Target: elongation factor G-binding protein C-terminal treble-clef zinc-finger domain-containing protein, from Actinomycetes.

Target sequence: MHALTESQIRKSLVNASMRERNALTLPADFPSLDFDDLDFLGWRDPKLPLVGYLVVPVDDRLVGIMMRQGARQPRTRPQCSFCEDVQLPNEVTFFSAKRAGAAGRKGDTVGTLLCAGFQCCANVRVRPSAIFAGDNPEAVRQRRIDALRAHVEGFARRILG

Starting minibinder sequence: MNGRLVWEDPERNARIFILARRGRRFRVALPIGEELYELNIEARSEAEAIAKGRAEVERRLRR

The predicted pose of the binder on its target:
């Protein structure tokens, strides 16, 4: 994705008050991010560890989403709904976000299981083993990237309504 | 899930739970596929809340 500024990130939030938008803390590694390897930006707030953010390109727009880690217990083998890889070593946990606009002001939320550290962009780019990839590991990687983009965009659209 | 299951469609992987009630306001959870929708529904009865929850499920599945 294109590199983002702090201002673009804050202005992108569709489900946050002005106070919440101003309180957003950037990822600790923000200056060193390689946006070429990102399909979306996702991170936990360094000051509020149960708060997470997504910034998702949707058409010609950025959709910023403030989320909270919920108490919902994962299944025995939880799967991230964005990258859908159940064999990763990282934890998967439940996040919930207010919907944008009037629906969110009424208390409506959408939640899903996500990689706890938002590792999805890196996870789908890991070289597939010959067992999973067969003859064409790069095609498998590209399919995983395309699926990731579709799932993240779909979630952002459901937040927008 | 902390709520009470009140409706289910396993073929479409959709369910409705009532999480809480305060007067005519029902907090309702709608697991649909891999996502969980939580809504506040205004209803005079549990039956009306379920009907409104089912209408919401149908709207989400039509996309």
């Amino acid at each position: 994705m294109h590199a983002l500024t702090e201002s673009q990130i804050r202005k992108s939030l569709v489900n946050a008050s002005m106070r919440e938008r101003n309180a957003l803390t950037l990822p600790a590694d923000f200056p060193s991010l390689d946006f070429d390897d990102l399909d979306f930006l996702g991170w936990r707030d360094p000051k509020l560890p149960l708060v997470g953010y997504l910034v998702v390109p949707v058409d010609d727009r950025l959709v910023g989403i403030m989320m909270r880690q919920g108490a919902r217990q994962p299944r025995t083998r939880p799967q991230c709904s964005f990258c859908e890889d159940v064999q990763l070593p990282n934890e998967v946990t439940f996040f919930s976000a207010k919907r944008a606009g009037a629906a969110g002001r009424k208390g409506d939320t959408v939640g899903t299981l996500l990689c706890a550290g938002f590792q999805c962009c890196a996870n789908v780019r890991v070289r597939p083993s010959a067992i999973f990839a067969g003859d064409n590991p790069e095609a498998v990687r590209q399919r995983r990237i395309d699926a990731l983009r579709a799932h993240v965009e779909g979630f952002a659209r459901r937040i927008l309504g | 899930m902390n709520g009470r299951l009140v409706w289910e469609d396993p073929e479409r992987n959709a369910r409705i739970f009532i999480l809480a009630r305060r007067g005519r306001r029902f907090r309702v959870a709608l697991p649909i596929g891999e996502e969980l929708y939580e809504l506040n529904i205004e209803a005079r009865s549990e039956a009306e809340a379920i009907a409104k929850g089912r209408a919401e499920v149908e709207r989400r599945l039509r996309r």

All structures and binding outcomes here were predicted by computation, not measured.

## Step 1: Arg63→Gln

Arg63, the binder's C-terminal residue, only grazed the target's Gly161. Predicted status of Arg63→Gln: affinity improved over the starting design.

Gln63 lay lightly against the target's Arg158 and Gly161, contacts too faint to explain the gain. Removing a positive charge near Arg158 may have eased some repulsion. The variant became the current lead.

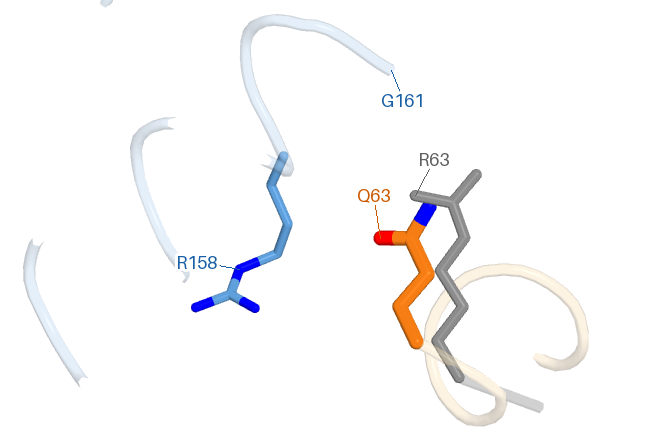
Arg63→Gln near the target's Arg158 and Gly161, with the old side chain in gray, the new one in orange and target residues in blue. Here and below, any dashes link polar atoms that lie close in one sampled model; some don't hold up in repeat predictions, and the text doesn't count them.

## Step 2: Leu36→Glu

Leu36, on the binder's fourth strand, rested against the target's Arg72 and Phe94 and shared a backbone hydrogen bond with its Gly111. With Leu36→Glu applied, binding was predicted to be maintained.

Glu36 kept the Phe94 contact and the backbone bond but left Arg72, and the binder's Leu39 came away from the target's Asp108. The methylene groups of glutamate may have stood in for part of leucine's nonpolar surface. The substitution was not kept.

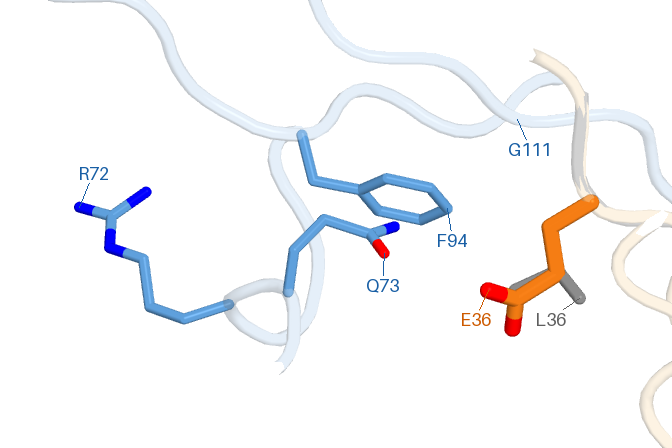
Leu36→Glu with the target's Arg72, Gln73, Phe94 and Gly111.

## Step 3: Glu38→Lys + Asn40→His

Farther along the same strand, Glu38 paired backbone to backbone with the target's Thr109. Asn40 hydrogen-bonded to the backbone of the target's Lys106 and, through its own backbone, to Asp108. The doubly substituted variant was modelled to bind about as tightly as the current lead.

Lys38 held the Thr109 bond, while His40 kept the bond to Lys106 but not to Asp108. The binder's Tyr37 gained contact with the target's Arg158, and Leu36 lost the target's Arg72. The charge reversal was probably tolerated because position 38 bonded through its main chain. Neither substitution was carried forward.

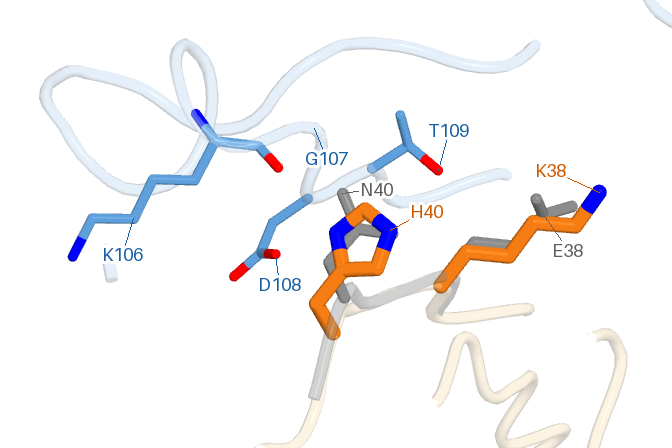
Glu38→Lys + Asn40→His beside the target's Lys106, Gly107, Asp108 and Thr109.

## Step 4: Glu35→Lys

Glu35, at the start of the binder's fourth strand, lay against the target's Val110 and Arg158 and formed a salt bridge with that arginine. Note on Glu35→Lys: predicted binding went down sharply from the current lead.

The variant could not be placed reliably on the target, so its contacts were unknown. The likely cause was that lysine replaced an attraction to Arg158 with a repulsion. Glu35 stayed.

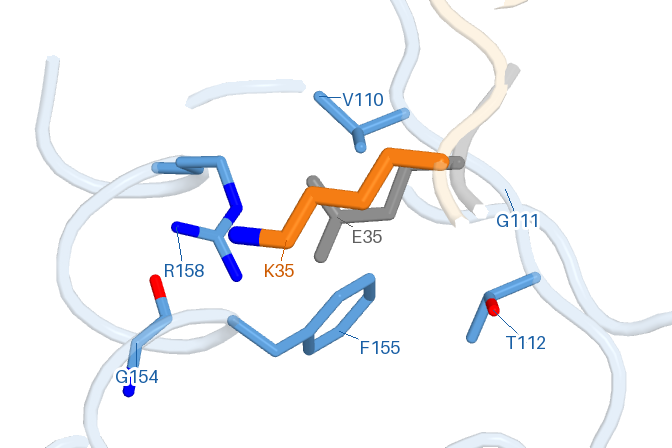
Glu35→Lys laid onto the earlier design's pose, with the target's Val110, Thr112, Phe155 and Arg158.

## Step 5: Glu34→Phe + Leu36→Met

Glu34, in the binder loop before the fourth strand, hydrogen-bonded through its backbone to the target's Thr112. Leu36 touched the target's Arg72 and Phe94 and paired with Gly111. Glu34→Phe + Leu36→Met was computed to be roughly neutral for binding.

Both backbone bonds survived, and Met36 still met Phe94, though not Arg72. The binder's Leu39 lost contact with the target's Asp108. Methionine plausibly served as a similar nonpolar side chain, while the Phe34 ring found no steady partner. The current lead was unchanged.

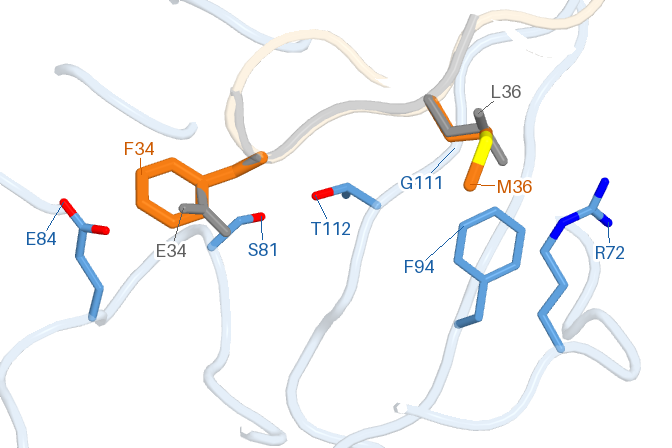
Glu34→Phe + Leu36→Met with the target's Arg72, Ser81, Glu84, Phe94, Gly111 and Thr112.

## Step 6: Glu38→Lys

The binder's Glu38, whose only steady contact was the backbone bond to the target's Thr109, was now changed alone. Predicted status of Glu38→Lys: affinity retained at about the level of the current lead.

Lys38 made the same bond. The binder's Leu36 and Leu39 lost their respective contacts with the target's Arg72 and Asp108, suggesting that these contributed little. A negative charge at position 38 also seemed dispensable, but the current lead kept Glu38.

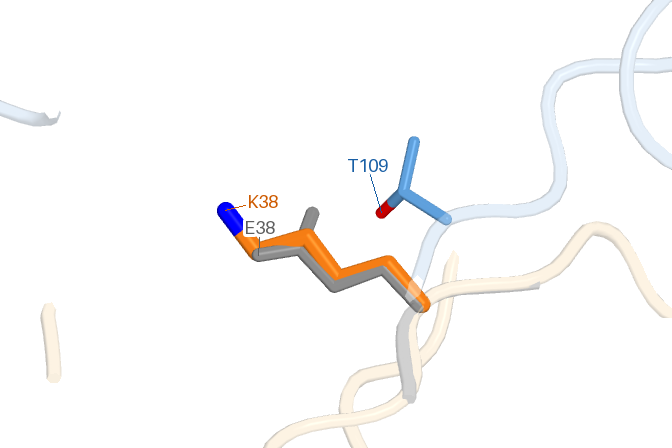
Glu38→Lys opposite the target's Thr109.

## Step 7: Arg27→Ser + Leu36→Ile

Arg27 reached from the binder's third strand to hydrogen-bond with the backbone of the target's Gly107. Leu36 sat against the target's Arg72 and Phe94 and paired with Gly111. With Arg27→Ser + Leu36→Ile applied, binding was expected to be reduced relative to the current lead.

Ser27 made no lasting contact with the target. Ile36 kept Phe94 and Gly111 but lost Arg72, a loss tolerated in earlier steps. Serine's inability to reach Gly107 was therefore a plausible cause, although a cost from isoleucine's branched shape could not be separated out. Both substitutions were dropped.

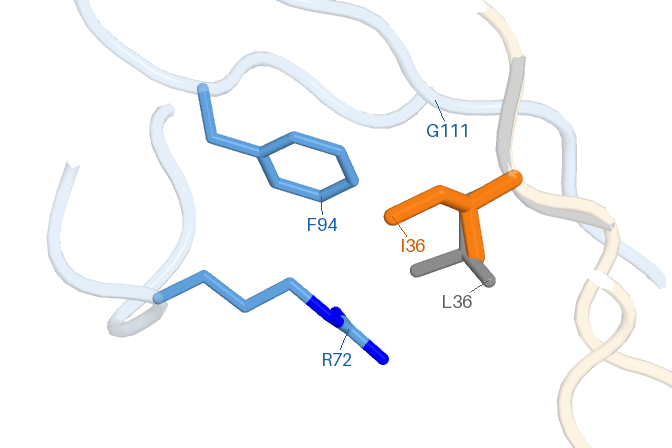
Leu36→Ile with the target's Arg72, Phe94 and Gly111.

## Step 8: Tyr37→Gln

Tyr37, in the middle of the binder's fourth strand, leaned on the target's Val110. The Tyr37→Gln variant was predicted to bind far less tightly than the current lead.

No dependable bound arrangement emerged. A flexible, polar glutamine probably could not cover the valine as a flat ring did. The substitution was set aside.

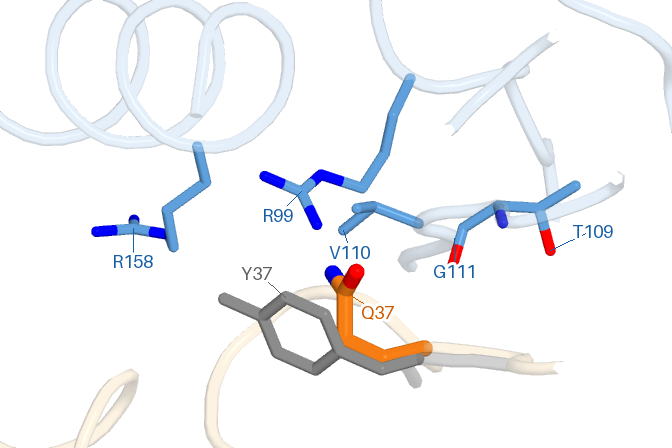
Tyr37→Gln laid onto the earlier design's pose, with the target's Arg99, Thr109, Val110, Gly111 and Arg158.

## Step 9: Tyr37→His

The same binder tyrosine, resting on the target's Val110, was next exchanged for histidine. Note on Tyr37→His: predicted binding went up by a large margin over the current lead.

His37 remained on Val110. In the binder's helix, Arg60 gained contact with the target's Arg99 and a salt bridge with its Asp108. One reading was that histidine preserved the aromatic face that glutamine lacked, while its smaller size let the helix settle against the target. The variant, carrying His37 and Gln63, became the current lead.

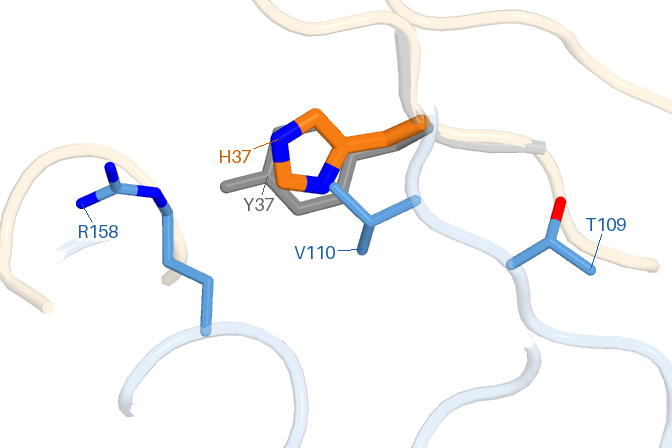
Tyr37→His with the target's Thr109, Val110 and Arg158.

## Step 10: Glu38→Phe

The binder's Glu38 still met the target only through its backbone bond with Thr109. Glu38→Phe was computed to be strongly unfavorable for binding compared with the current lead.

Phe38 kept that bond and no other contact changed, so the contacts did not explain the drop. Glu38 was retained.

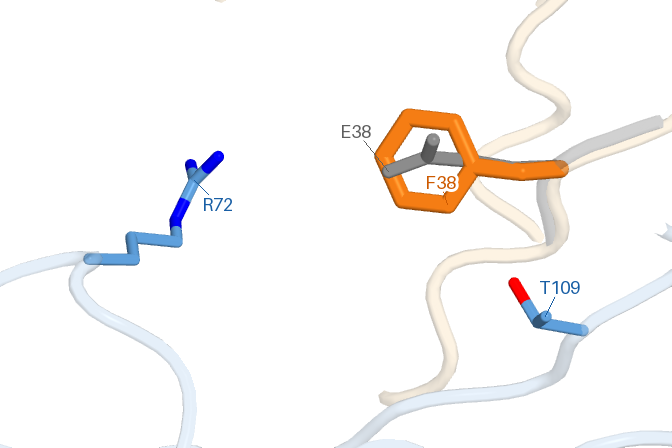
Glu38→Phe with the target's Arg72 and Thr109.

## Step 11: Glu35→Val

The binder's Glu35 touched the target's Val110 and Arg158 and paired with the arginine's charge. Predicted status of Glu35→Val: affinity diminished versus the current lead.

Val35 still touched Arg158 but lost the salt bridge and the Val110 contact. The binder's His37 also came off Val110, and its Arg60 no longer lay against the target's Arg99. A short, uncharged side chain apparently could neither replace the ion pair nor keep the neighboring contacts in place. The substitution was not kept.

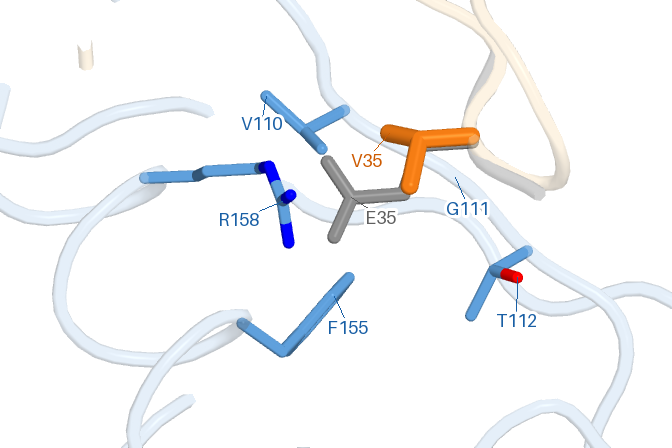
Glu35→Val with the target's Val110, Thr112, Phe155 and Arg158.

## Step 12: Glu34→Arg + Arg60→Ala

The binder's loop residue Glu34 made only its backbone bond to the target's Thr112. Arg60, in the helix, formed a salt bridge with the target's Asp108 but also pressed against its like-charged Arg99. With Glu34→Arg + Arg60→Ala applied, binding was predicted to be enhanced over the current lead.

Arg34 kept the backbone bond, lay against the target's Ser81 and Glu84, and formed a salt bridge with Glu84. Ala60 only brushed the target's Arg158. Elsewhere, the binder's Glu56 gained a salt bridge with Arg99, its His37 reached Arg158, and its Asn40 made a backbone hydrogen bond to Asp108.

The new ion pairs and the relief of repulsion at Arg99 could each have helped, and neither substitution was tested alone. Both were carried into the current lead.

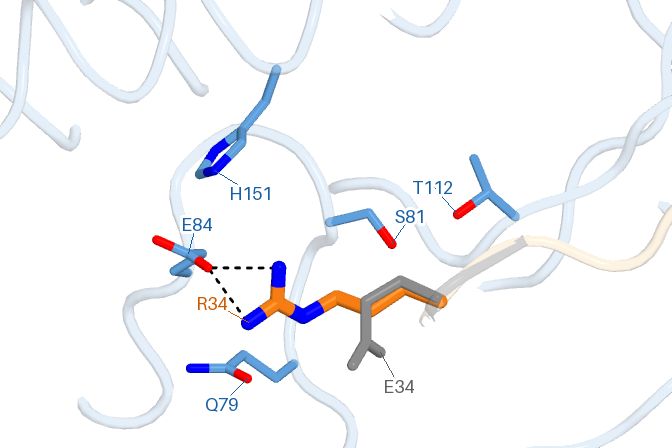
Glu34→Arg with the target's Gln79, Ser81, Glu84, Thr112 and His151.

## Step 13: Leu36→Pro

The binder's Leu36 rested on the target's Phe94 and paired through its backbone with Gly111. The Leu36→Pro variant was modelled to bind far less tightly than the current lead.

The prediction gave no trustworthy placement for it. Glutamate, methionine and isoleucine had all preserved the Gly111 bond, whereas proline lacks an amide hydrogen and tends to distort a strand. It most likely disrupted the pairing between the two proteins. Leu36 stayed.

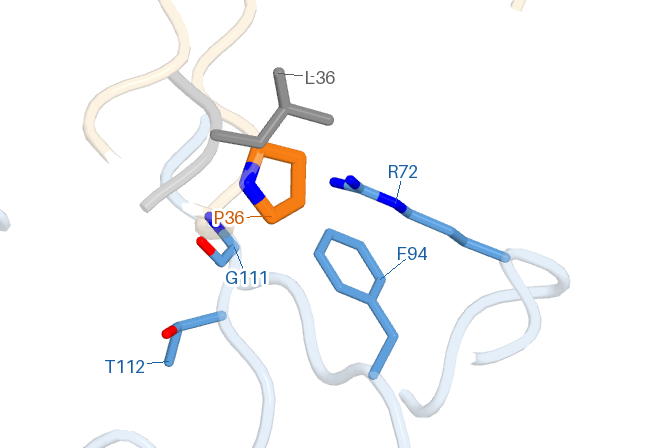
Leu36→Pro laid onto the earlier design's pose, with the target's Arg72, Phe94, Gly111 and Thr112.

## Step 14: Glu35→Asp

This substitution shortened the binder's Glu35, which lay against the target's Val110 and Arg158 and formed a salt bridge with the latter. Note on Glu35→Asp: predicted binding went down relative to the current lead.

Asp35 kept the salt bridge and the Val110 contact and added a hydrogen bond to the target's Thr112, but no longer nestled against Arg158. The binder's Arg34, His37 and Gln63 lost their packing with the target's Glu84, Arg158 and Arg157, respectively. Together with the lysine and valine results, this suggested that glutamate's length mattered as well as its charge. Glu35 was retained.

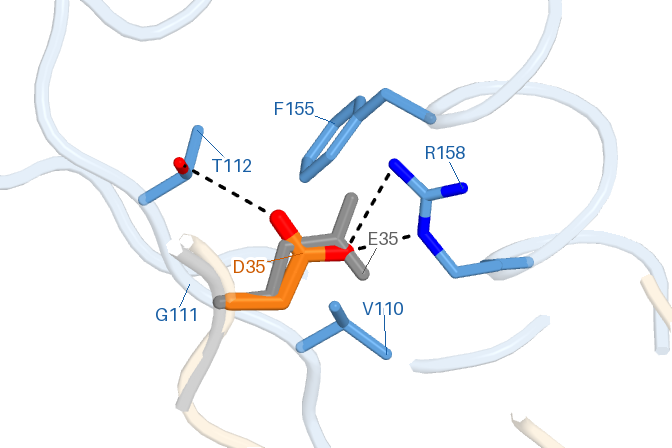
Glu35→Asp with the target's Val110, Thr112, Phe155 and Arg158.

## Step 15: Glu38→His

The binder's Glu38 remained paired with the backbone of the target's Thr109. Glu38→His was predicted to be about neutral for binding against the current lead.

His38 made the same bond and added nothing, as might be expected where the contact ran through the main chain. The substitution was not carried forward.

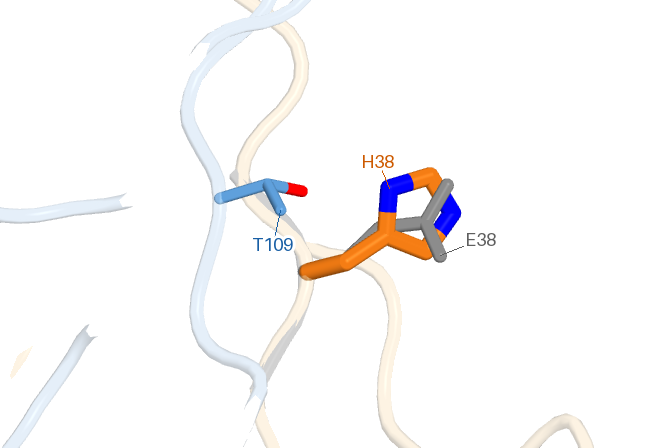
Glu38→His opposite the target's Thr109.

## Step 16: Phe17→Tyr + Glu38→Phe

Phe17, on the binder's second strand, had no persistent contact with the target, and Glu38 had its backbone bond to the target's Thr109. Predicted status of Phe17→Tyr + Glu38→Phe: affinity roughly retained from the current lead.

Tyr17 likewise found no steady partner, Phe38 kept the backbone bond, and the binder's Ala60 settled against the target's Arg158. The large penalty of step 10 did not recur. Either Tyr17 or the intervening changes at binder positions 34 and 60 might have offset it, but the contacts left this unresolved. Neither substitution was kept.

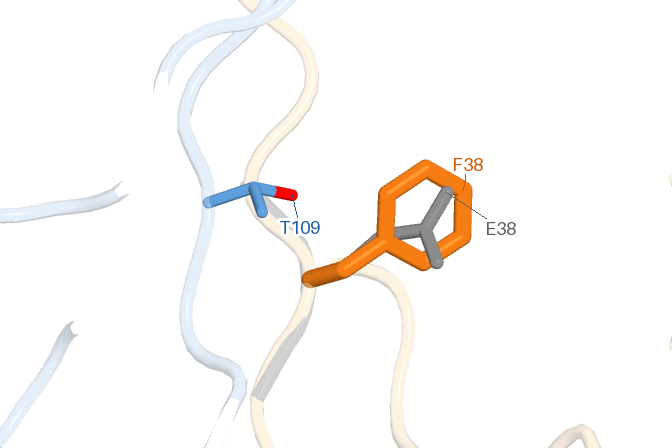
Glu38→Phe opposite the target's Thr109.

## The best design and what the predictions favored

The best design was the lead from step 12, carrying Glu34→Arg + Tyr37→His + Arg60→Ala + Arg63→Gln. It was predicted to bind far better than the starting design, and its interface was modelled with confidence.

Final sequence: MNGRLVWEDPERNARIFILARRGRRFRVALPIGRELHELNIEARSEAEAIAKGRAEVERALRQ

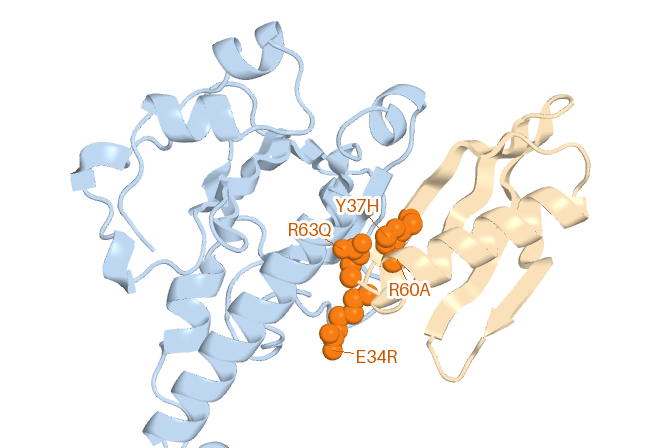
The whole final complex, with the target in pale blue, the binder in pale orange and the side chains that differ from the start as orange spheres.

The predictions favored a binder whose residues 34 to 40 ran along the target's Lys106 to Thr112, with positions 36 and 38 pairing backbone to backbone with the target's Gly111 and Thr109. The most demanding side chains faced the target's Val110 and Arg158. Binder position 35 did best with glutamate, apparently for both charge and reach, and position 37 with an aromatic ring, histidine well ahead of tyrosine. Position 36 accepted leucine, methionine or glutamate against the target's Phe94, and position 38 accepted glutamate, lysine or histidine.

Around that strand, the predictions favored complementary charges. Arginine at binder position 34, beside the target's Glu84, helped as a pair with alanine at 60, in a design where the binder's Glu56 engaged the target's Arg99. Neutral glutamine outranked arginine at position 63, near the target's Arg157 and Arg158. The binder's Arg27 was probably worth keeping for its reach to the target's Gly107.

The predictions argued against proline at binder position 36, lysine or a shorter side chain at 35, and glutamine in place of the ring at 37. Phenylalanine at 38 was a risk, costly in one design and without evident benefit in another.